Designing a minibinder against GlxC

The target is the protein GlxC from Mesorhizobium.

Target sequence: MNISNLAAAPAREVDFAKRVFDLAKKSLRELNQALHHLTPGSNETAWEVLNPKGSHSVAVGVDQPISVDVRGSVGYYCAGMNVGAAITVHGSAGPGVGENMMSGQIVVKGDASQYAGATGRGGLLVIEGNASSRCGISMKGIDIVVHGNIGHMSAFMAQSGNLVVLGDAGDALGDSIYEARLFVRGKVESLGADCIAKEMRPEHIELLQGLLDRAGVTGVKPSEFKRYGSARTLYNFNIDNADAY

Starting binder sequence: DFIDEVIKEYSEDAYYALMIIRRHAGSEEEFKEQARKFLEYLKKENPEMYEKIKRQLRRMYGDFQ

Here is the predicted structure of the unmutated complex.
Amino acid sequence: MNISNLAAAPAREVDFAKRVFDLAKKSLRELNQALHHLTPGSNETAWEVLNPKGSHSVAVGVDQPISVDVRGSVGYYCAGMNVGAAITVHGSAGPGVGENMMSGQIVVKGDASQYAGATGRGGLLVIEGNASSRCGISMKGIDIVVHGNIGHMSAFMAQSGNLVVLGDAGDALGDSIYEARLFVRGKVESLGADCIAKEMRPEHIELLQGLLDRAGVTGVKPSEFKRYGSARTLYNFNIDNADAY
Amino acid sequence: DFIDEVIKEYSEDAYYALMIIRRHAGSEEEFKEQARKFLEYLKKENPEMYEKIKRQLRRMYGDFQ
């Protein structure tokens, strides 16, 4: 399809206006349908969601590069399967926030419950509070930054991607981990099977600094973190890079 | 049948239904098989959503059919 000359037109008076969607007045289904019906080139690129009140599946399946500000706490699966959107929860999130994210960014200003970022394949999830158990389980390329603590069994079966924790980690961190990298500034209660402390190399310092920058974290140096990863010989990858995992 | 239960309970929110299928599948192959069954339902009942869910699945698995 040829791109029309409308891209050269001056902005209209309502161009880029924030769209406000109030869940006290309209249903969650109506919100998600409106988000799912967005097309490339829509001028509705800034959304505000009022009164979520713990609703499940808020903003699931967004696949356009828009911003969504959710004004309050949400239930299960908020921002799941995100493709390219920037979604901010101004509150806490229930289980599975950002599950299966492919790209884009999710910020939770409060705490997240279990399974934050589970199965994520790309993008950045920032939890400004604590995340609970099983943060980042089965992650495969997502980056996760938690300002607070994470709970037990976090990064279980993590295949790739990065988990950065400014606080403490609970029991069995990284159980069955593969190529993912874990960076923890605080205490680690125990490591899971096949997860070991690993050397913080210059490439890890550079990577970690980049993640802290993207997450808006200031006043914290990569040298304050320890790195953890797989004890296994990663036969399917270049052996010279085995320590990078 | 699991997919029949998913359709009965969650068909009005196709992305949520897909996440339920993903959470409960024991393998990637099982997920793909169950997702195809859900897509057959959507193709009949909500063709627009069928196209969006199929696109999502192809993003997740490049050769998904």

All structures and outcomes described here come from computational predictions, not measurements.

1. What happens with Tyr15→Leu, in the binder's second helix? The starting design is the first reference, and because it cannot be placed reliably on the target, Tyr15 has no known partners. The variant ranks lower and is set aside. Leucine keeps the position hydrophobic but gives up the ring and hydroxyl. Its placement is also uncertain, so no contact explains the drop.

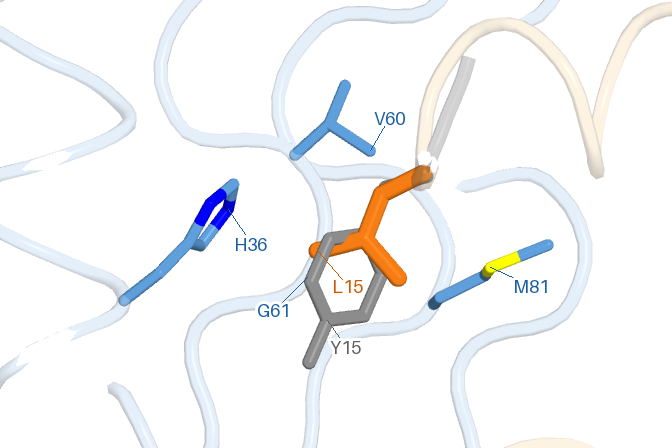
Tyr15→Leu, with the old side chain in gray, the new one in orange, and target residues His36, Val60, Gly61 and Met81 in blue. These views use one predicted model apiece and draw its polar contacts as dashes; only those that persist from model to model count as bonds in the text.

2. Does it help to add a negative charge to the fourth helix with Gln56→Glu? Gln56 has no dependable contacts in the reference. The calculation disfavors the replacement. Glutamate has nearly the same shape as glutamine, which suggests that charge or hydrogen bonding matters, but the complex is too uncertain to show how.

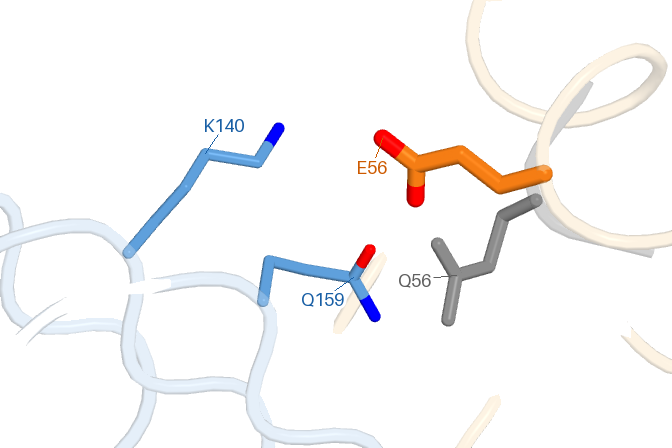
Gln56→Glu, with the old binder laid onto the new pose, beside target Lys140 and Gln159.

3. How does the loop before the second helix respond to Glu12→Pro? No target partner can yet be assigned to Glu12. The replacement is predicted to be harmful, and the binder still has no settled position. Proline removes a negative charge and restricts the backbone, and either could be responsible.

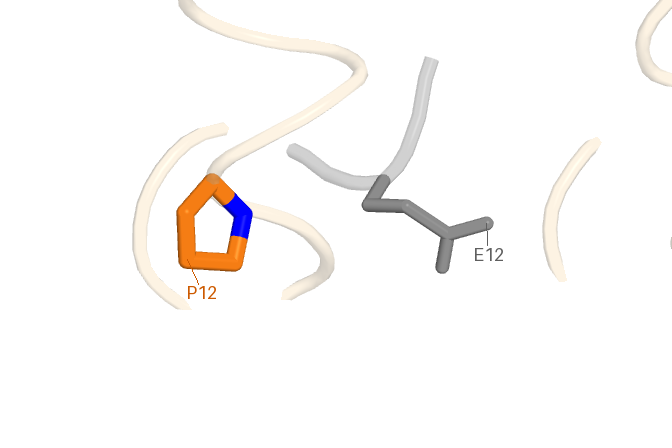
Glu12→Pro, with the old binder laid onto the new pose and no target residue near enough to draw.

4. What comes of trimming a long, charged side chain in the fourth helix with Arg55→Ala? What Arg55 touches is unknown. This variant ranks lower, so the starting design remains the reference. Alanine generally suits helices, but without a trustworthy complex the cost cannot be traced to any contact.

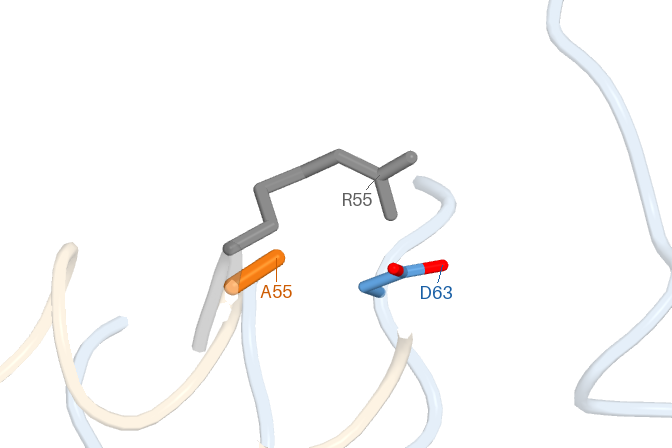
Arg55→Ala, shown with target Asp63.

5. Does exchanging one hydrophobic residue for another, Met19→Leu in the second helix, make a difference? Met19 has no reliably modelled contacts. The variant ranks higher and becomes the reference. The binder now takes a well-defined position, with Leu19 resting against target Tyr77, Met81 and Glu99. Leucine is less flexible than methionine and may fit this largely hydrophobic patch more snugly.

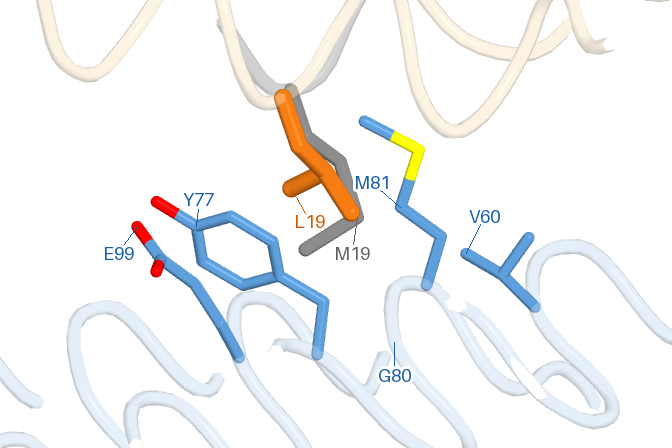
Met19→Leu among target Val60, Tyr77, Gly80, Met81 and Glu99.

6. What does an aromatic ring do in the loop, through Asp13→Tyr? In the reference, Asp13 forms a hydrogen bond with target Ser57. The calculation strongly disfavors the variant and can no longer place it with confidence. A short carboxylate is a good acceptor for a serine hydroxyl, and the much larger tyrosine probably cannot reproduce that arrangement.

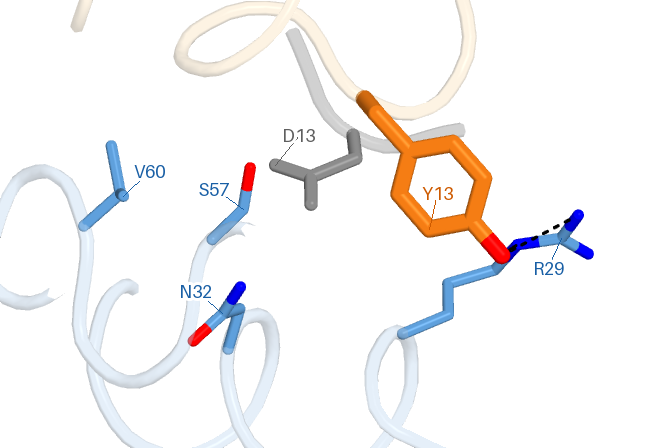
Asp13→Tyr near target Arg29, Asn32, Ser57 and Val60.

7. How does a larger side chain fare in the second helix, with Leu19→Tyr? Leu19 lies against target Tyr77, Met81 and Glu99. The variant ranks lower, and leucine stays. Tyr19 keeps target Tyr77 and Glu99, loses Met81, and reaches Tyr76 and Gly96 as the binder shifts. Binder Tyr16 moves from target Tyr77 to Tyr76, while binder Leu18 and Arg22 leave target Met81 and Thr119, respectively. In return, binder Tyr15 meets target Met81, and binder Lys52 forms a salt bridge with target Asp63. The ring seems to fit only by moving the binder into a less favorable position.

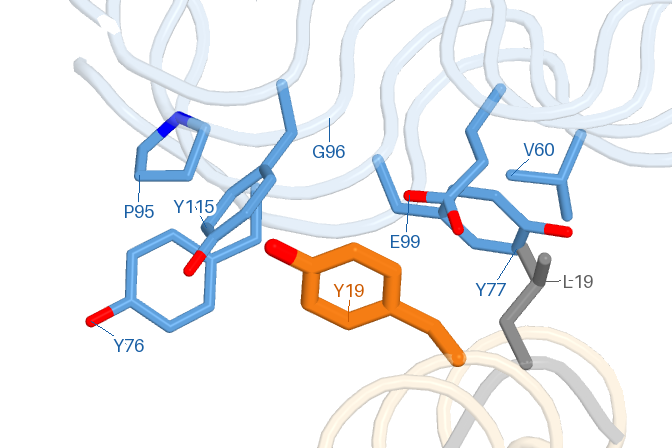
Leu19→Tyr with surrounding target residues, including Tyr76, Tyr77, Gly96 and Glu99.

8. Is Arg59→Trp, in the fourth helix, a better match for its surroundings? Arg59 leans on the hydrophobic target residues Val83 and Met102. The replacement is predicted to be very harmful, leaving the binder's position uncertain. Although tryptophan is hydrophobic, its broad, rigid ring may not fit where the slender arginine chain does.

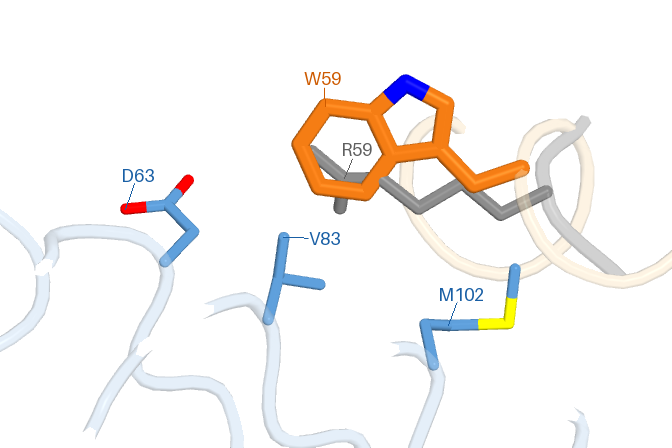
Arg59→Trp beside target Asp63, Val83 and Met102.

9. What about a small hydrophobic residue there, Arg59→Val? The arginine's contacts are again target Val83 and Met102. This variant ranks far lower and has no dependable placement. Excess bulk cannot explain both results, so arginine's reach or positive charge probably matters, perhaps because target Asp63 lies nearby.

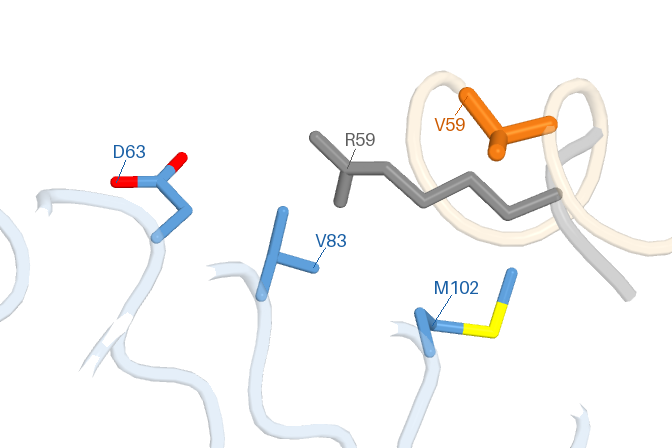
Arg59→Val beside target Asp63, Val83 and Met102.

10. How does a different ring perform in the second helix, with Tyr15→His? Tyr15 now nestles against target His36, Val60 and Gly61. The variant is strongly disfavored, and no clear binding arrangement emerges. Histidine is smaller and more polar than tyrosine. Together with the earlier leucine result, this suggests that the site prefers a broad aromatic surface.

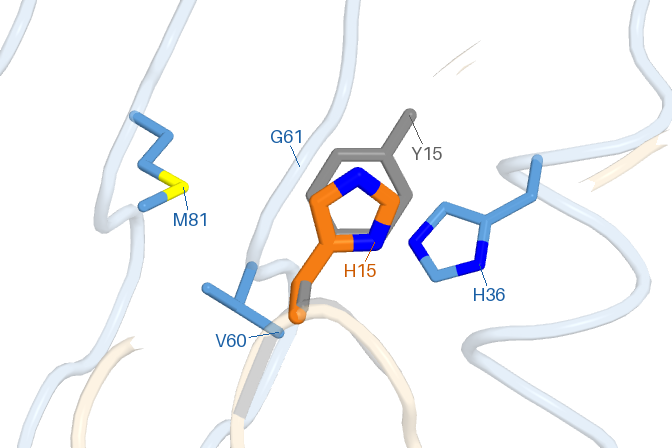
Tyr15→His, with the variant laid onto the earlier design's pose, among target His36, Val60, Gly61 and Met81.

11. What if the loop keeps its charge but gains a little reach, with Asp13→Glu? Asp13 is hydrogen bonded to target Ser57. The variant ranks far below the reference, and the modelled complex becomes unreliable. Since the charge is unchanged, the likely problem is geometry: an extra methylene group could carry the carboxylate out of position.

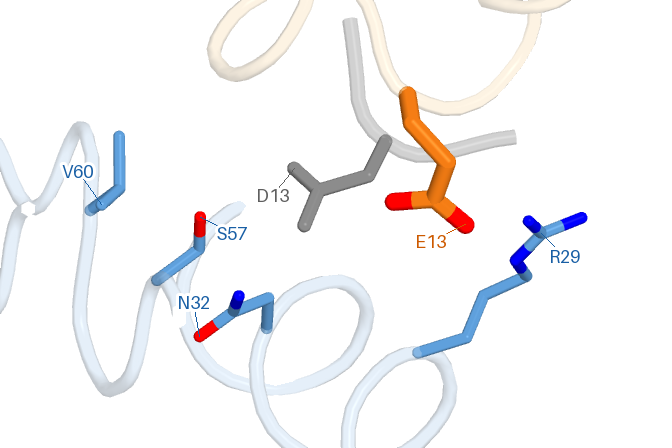
Asp13→Glu near target Arg29, Asn32, Ser57 and Val60.

12. Does a ring of intermediate size suit the fourth helix, as in Arg59→Phe? Arg59 contacts target Val83 and Met102 in the reference. The calculation disfavors this replacement by a wide margin and finds no convincing position for the binder. Hydrophobic residues of very different sizes have now fared alike here, strengthening the inference that a long, flexible, charged side chain is preferred.

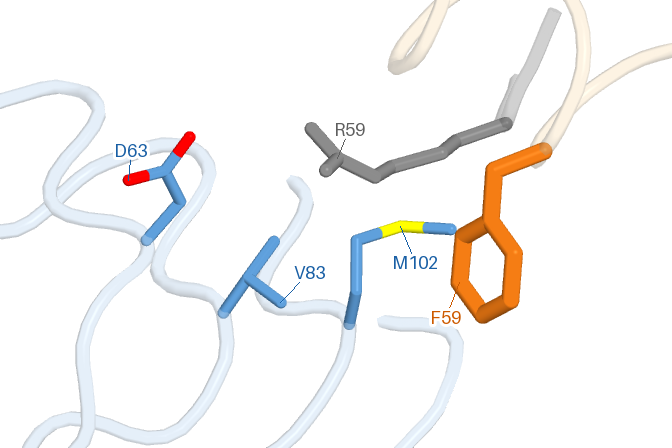
Arg59→Phe beside target Asp63, Val83 and Met102.

13. Does the position of a branch matter, as in Leu19→Ile? Leu19 sits on target Tyr77, Met81 and Glu99. The variant ranks far lower and loses its defined placement. Isoleucine has the same atoms as leucine but branches closer to the backbone, which changes its shape and makes it somewhat less suited to a helix. With methionine and tyrosine also below leucine, this patch appears to select for shape as well as hydrophobicity.

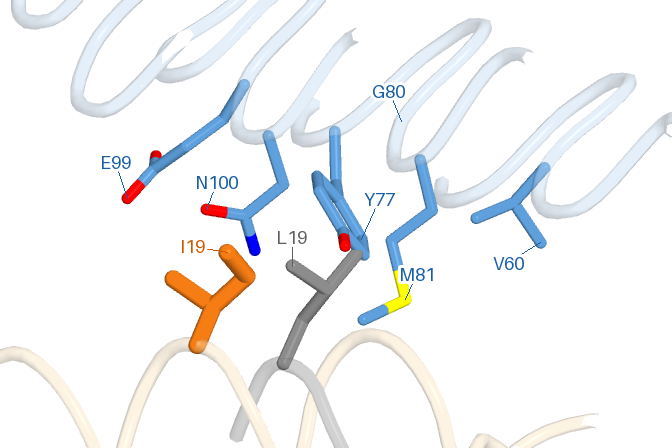
Leu19→Ile among target Val60, Tyr77, Gly80, Met81, Glu99 and Asn100.

14. What follows from shortening an acidic loop residue with Glu12→Asp? Glu12 lies along target Arg29 and forms a salt bridge with it. The replacement is predicted to be very helpful, and it joins Leu19 in the new reference. Asp12 only grazes target Arg29. Elsewhere, binder Tyr15 gains contact with target Met81, and binder Glu28 forms salt bridges with target Arg121 and Lys140. Binder Tyr16 leaves target His56 and Ser57, and binder Lys52 loses its hydrogen bond to the backbone of target His36. The local contacts do not explain the gain. Aspartate may favor a loop shape that seats the whole binder better, in a way that proline does not.

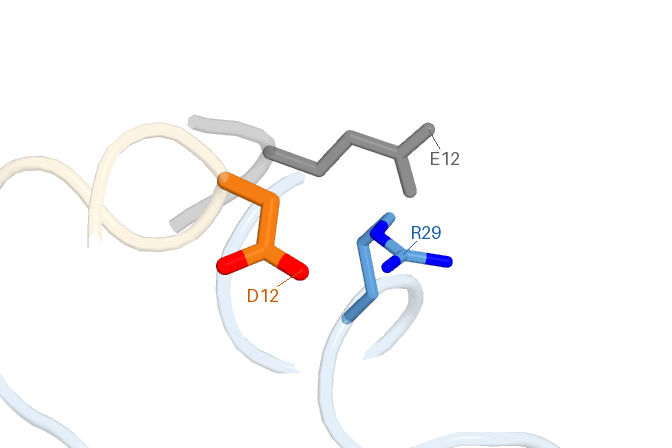
Glu12→Asp, shown with target Arg29.

15. What is the effect of Glu48→His in the fourth helix? Glu48 makes only glancing contact with target His37. The variant is strongly disfavored, and its position on the target becomes uncertain. Such a light contact does not readily account for so large a drop. The negative charge may contribute, or glutamate may support the helix better than histidine.

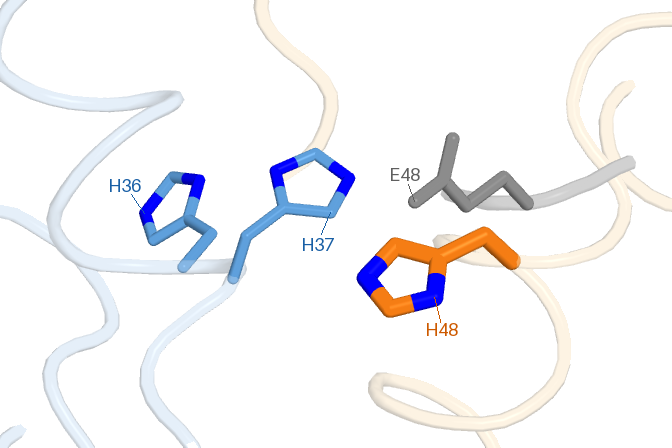
Glu48→His near target His36 and His37.

16. How does Arg23→His, in the second helix, compare with the reference? Arg23 forms a salt bridge with target Glu99 and rests against target Tyr115. The calculation favors the variant, which becomes the reference. His23 makes a hydrogen bond to Glu99 and fits against both Glu99 and Tyr115, while binder Tyr16 regains contact with target Ser57. A compact ring that offers both hydrogen bonding and close packing may be worth more here than the salt bridge.

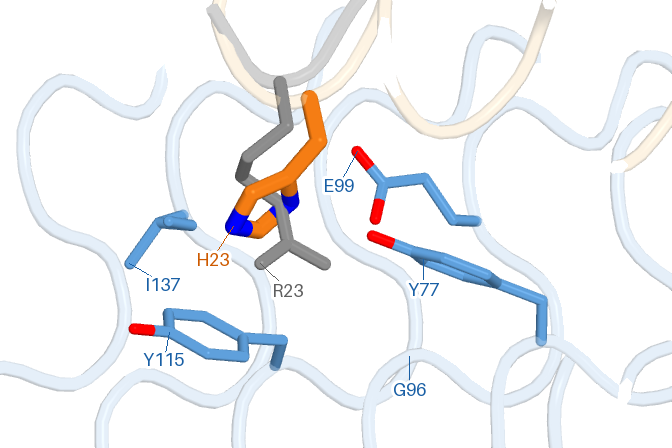
Arg23→His among target Tyr77, Gly96, Glu99, Tyr115 and Ile137.

17. Would a flexible hydrophobic residue serve the loop, with Asp13→Met? Asp13 still has its hydrogen bond to target Ser57. The replacement is predicted to be very harmful, and the binder cannot be placed reliably. Methionine lacks the carboxylate that makes this bond. Taken with tyrosine and glutamate, it suggests that both the length and the chemistry of aspartate matter.

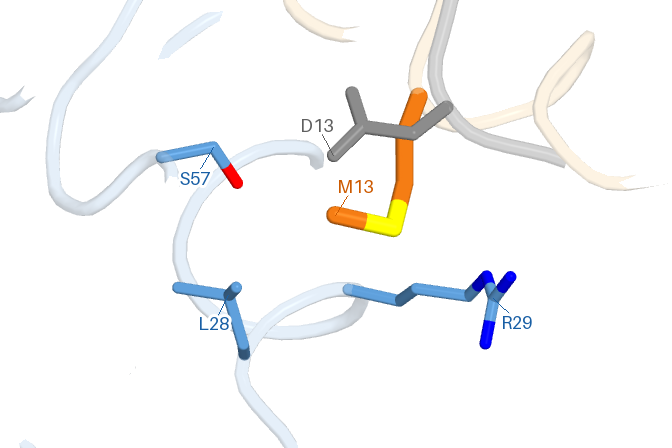
Asp13→Met near target Leu28, Arg29 and Ser57.

18. What does a short polar residue do in the second helix, with Arg22→Thr? Arg22 lies against target Asn100 and Thr119. The variant ranks far lower and is not kept. Thr22 merely brushes target Met81, Glu99 and Thr119. Binder Tyr15 loses target Met81, and binder Glu28 loses its salt bridges to target Arg121 and Lys140. Binder Lys52 gains a hydrogen bond to the backbone of target His36 and binder Arg59 gains packing against target Val83, but these apparently do not compensate. Threonine is probably too short to fill arginine's place, and it is also less suited to a helix.

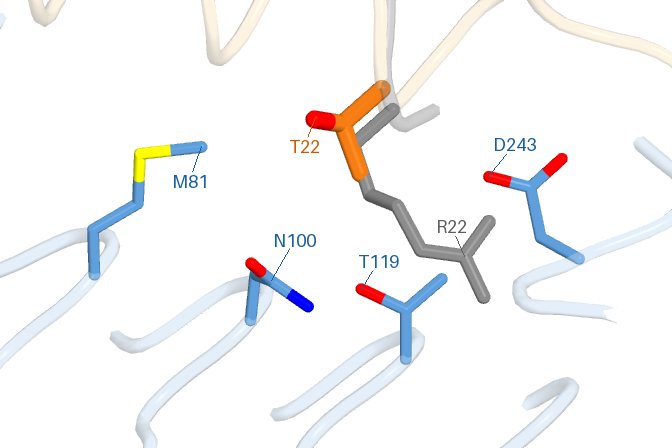
Arg22→Thr near target Met81, Asn100, Thr119 and Asp243.

The best design overall is variant 16, which carries Glu12→Asp, Met19→Leu and Arg23→His. It ranks far higher than the starting design, and its interface is predicted with confidence.

Final binder sequence: DFIDEVIKEYSDDAYYALLIIRHHAGSEEEFKEQARKFLEYLKKENPEMYEKIKRQLRRMYGDFQ

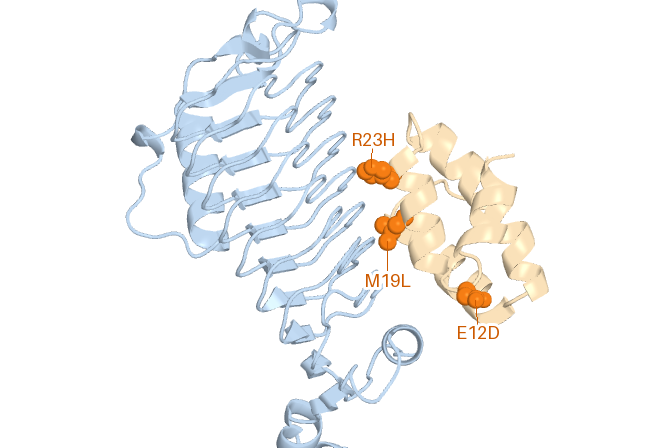
The whole final complex, with the target in pale blue, the binder in pale orange, and the side chains that differ from the start as orange spheres.

Against GlxC, the predictions favor a second helix that lays well-shaped hydrophobic side chains across target Val60, Tyr77 and Met81. Leucine is preferred at binder position 19 over methionine, isoleucine and tyrosine, and tyrosine at position 15 over leucine and histidine. Further along, they favor the reach of Arg22 toward target Asn100 and Thr119, and the compact, hydrogen-bonding His23 beside target Glu99 and Tyr115.

In the loop, the predictions favor short acidic side chains: Asp13 for its hydrogen bond to target Ser57, and Asp12 for a benefit that seems indirect. In the fourth helix they favor keeping Glu48 and Arg59, which in the final model form hydrogen bonds to target His37 and the backbone of target Asp63, respectively. Binder Glu28 pairs with target Arg121 and Lys140, binder Lys52 pairs with target Asp63, and binder Tyr16, Leu18, Met60 and Tyr61 add packing, although no variant tests these residues directly. Binder Gln56 bonds to the backbone of target Met81 and is preferred over glutamate in the starting design.

The replacements to avoid, by these predictions, are hydrophobic residues at binder position 59, longer side chains at 13, threonine at 22 and histidine at 48. Even conservative replacements deserve care, since a moved branch at 19 or an extra methylene at 13 is enough to lose a well-defined predicted interface.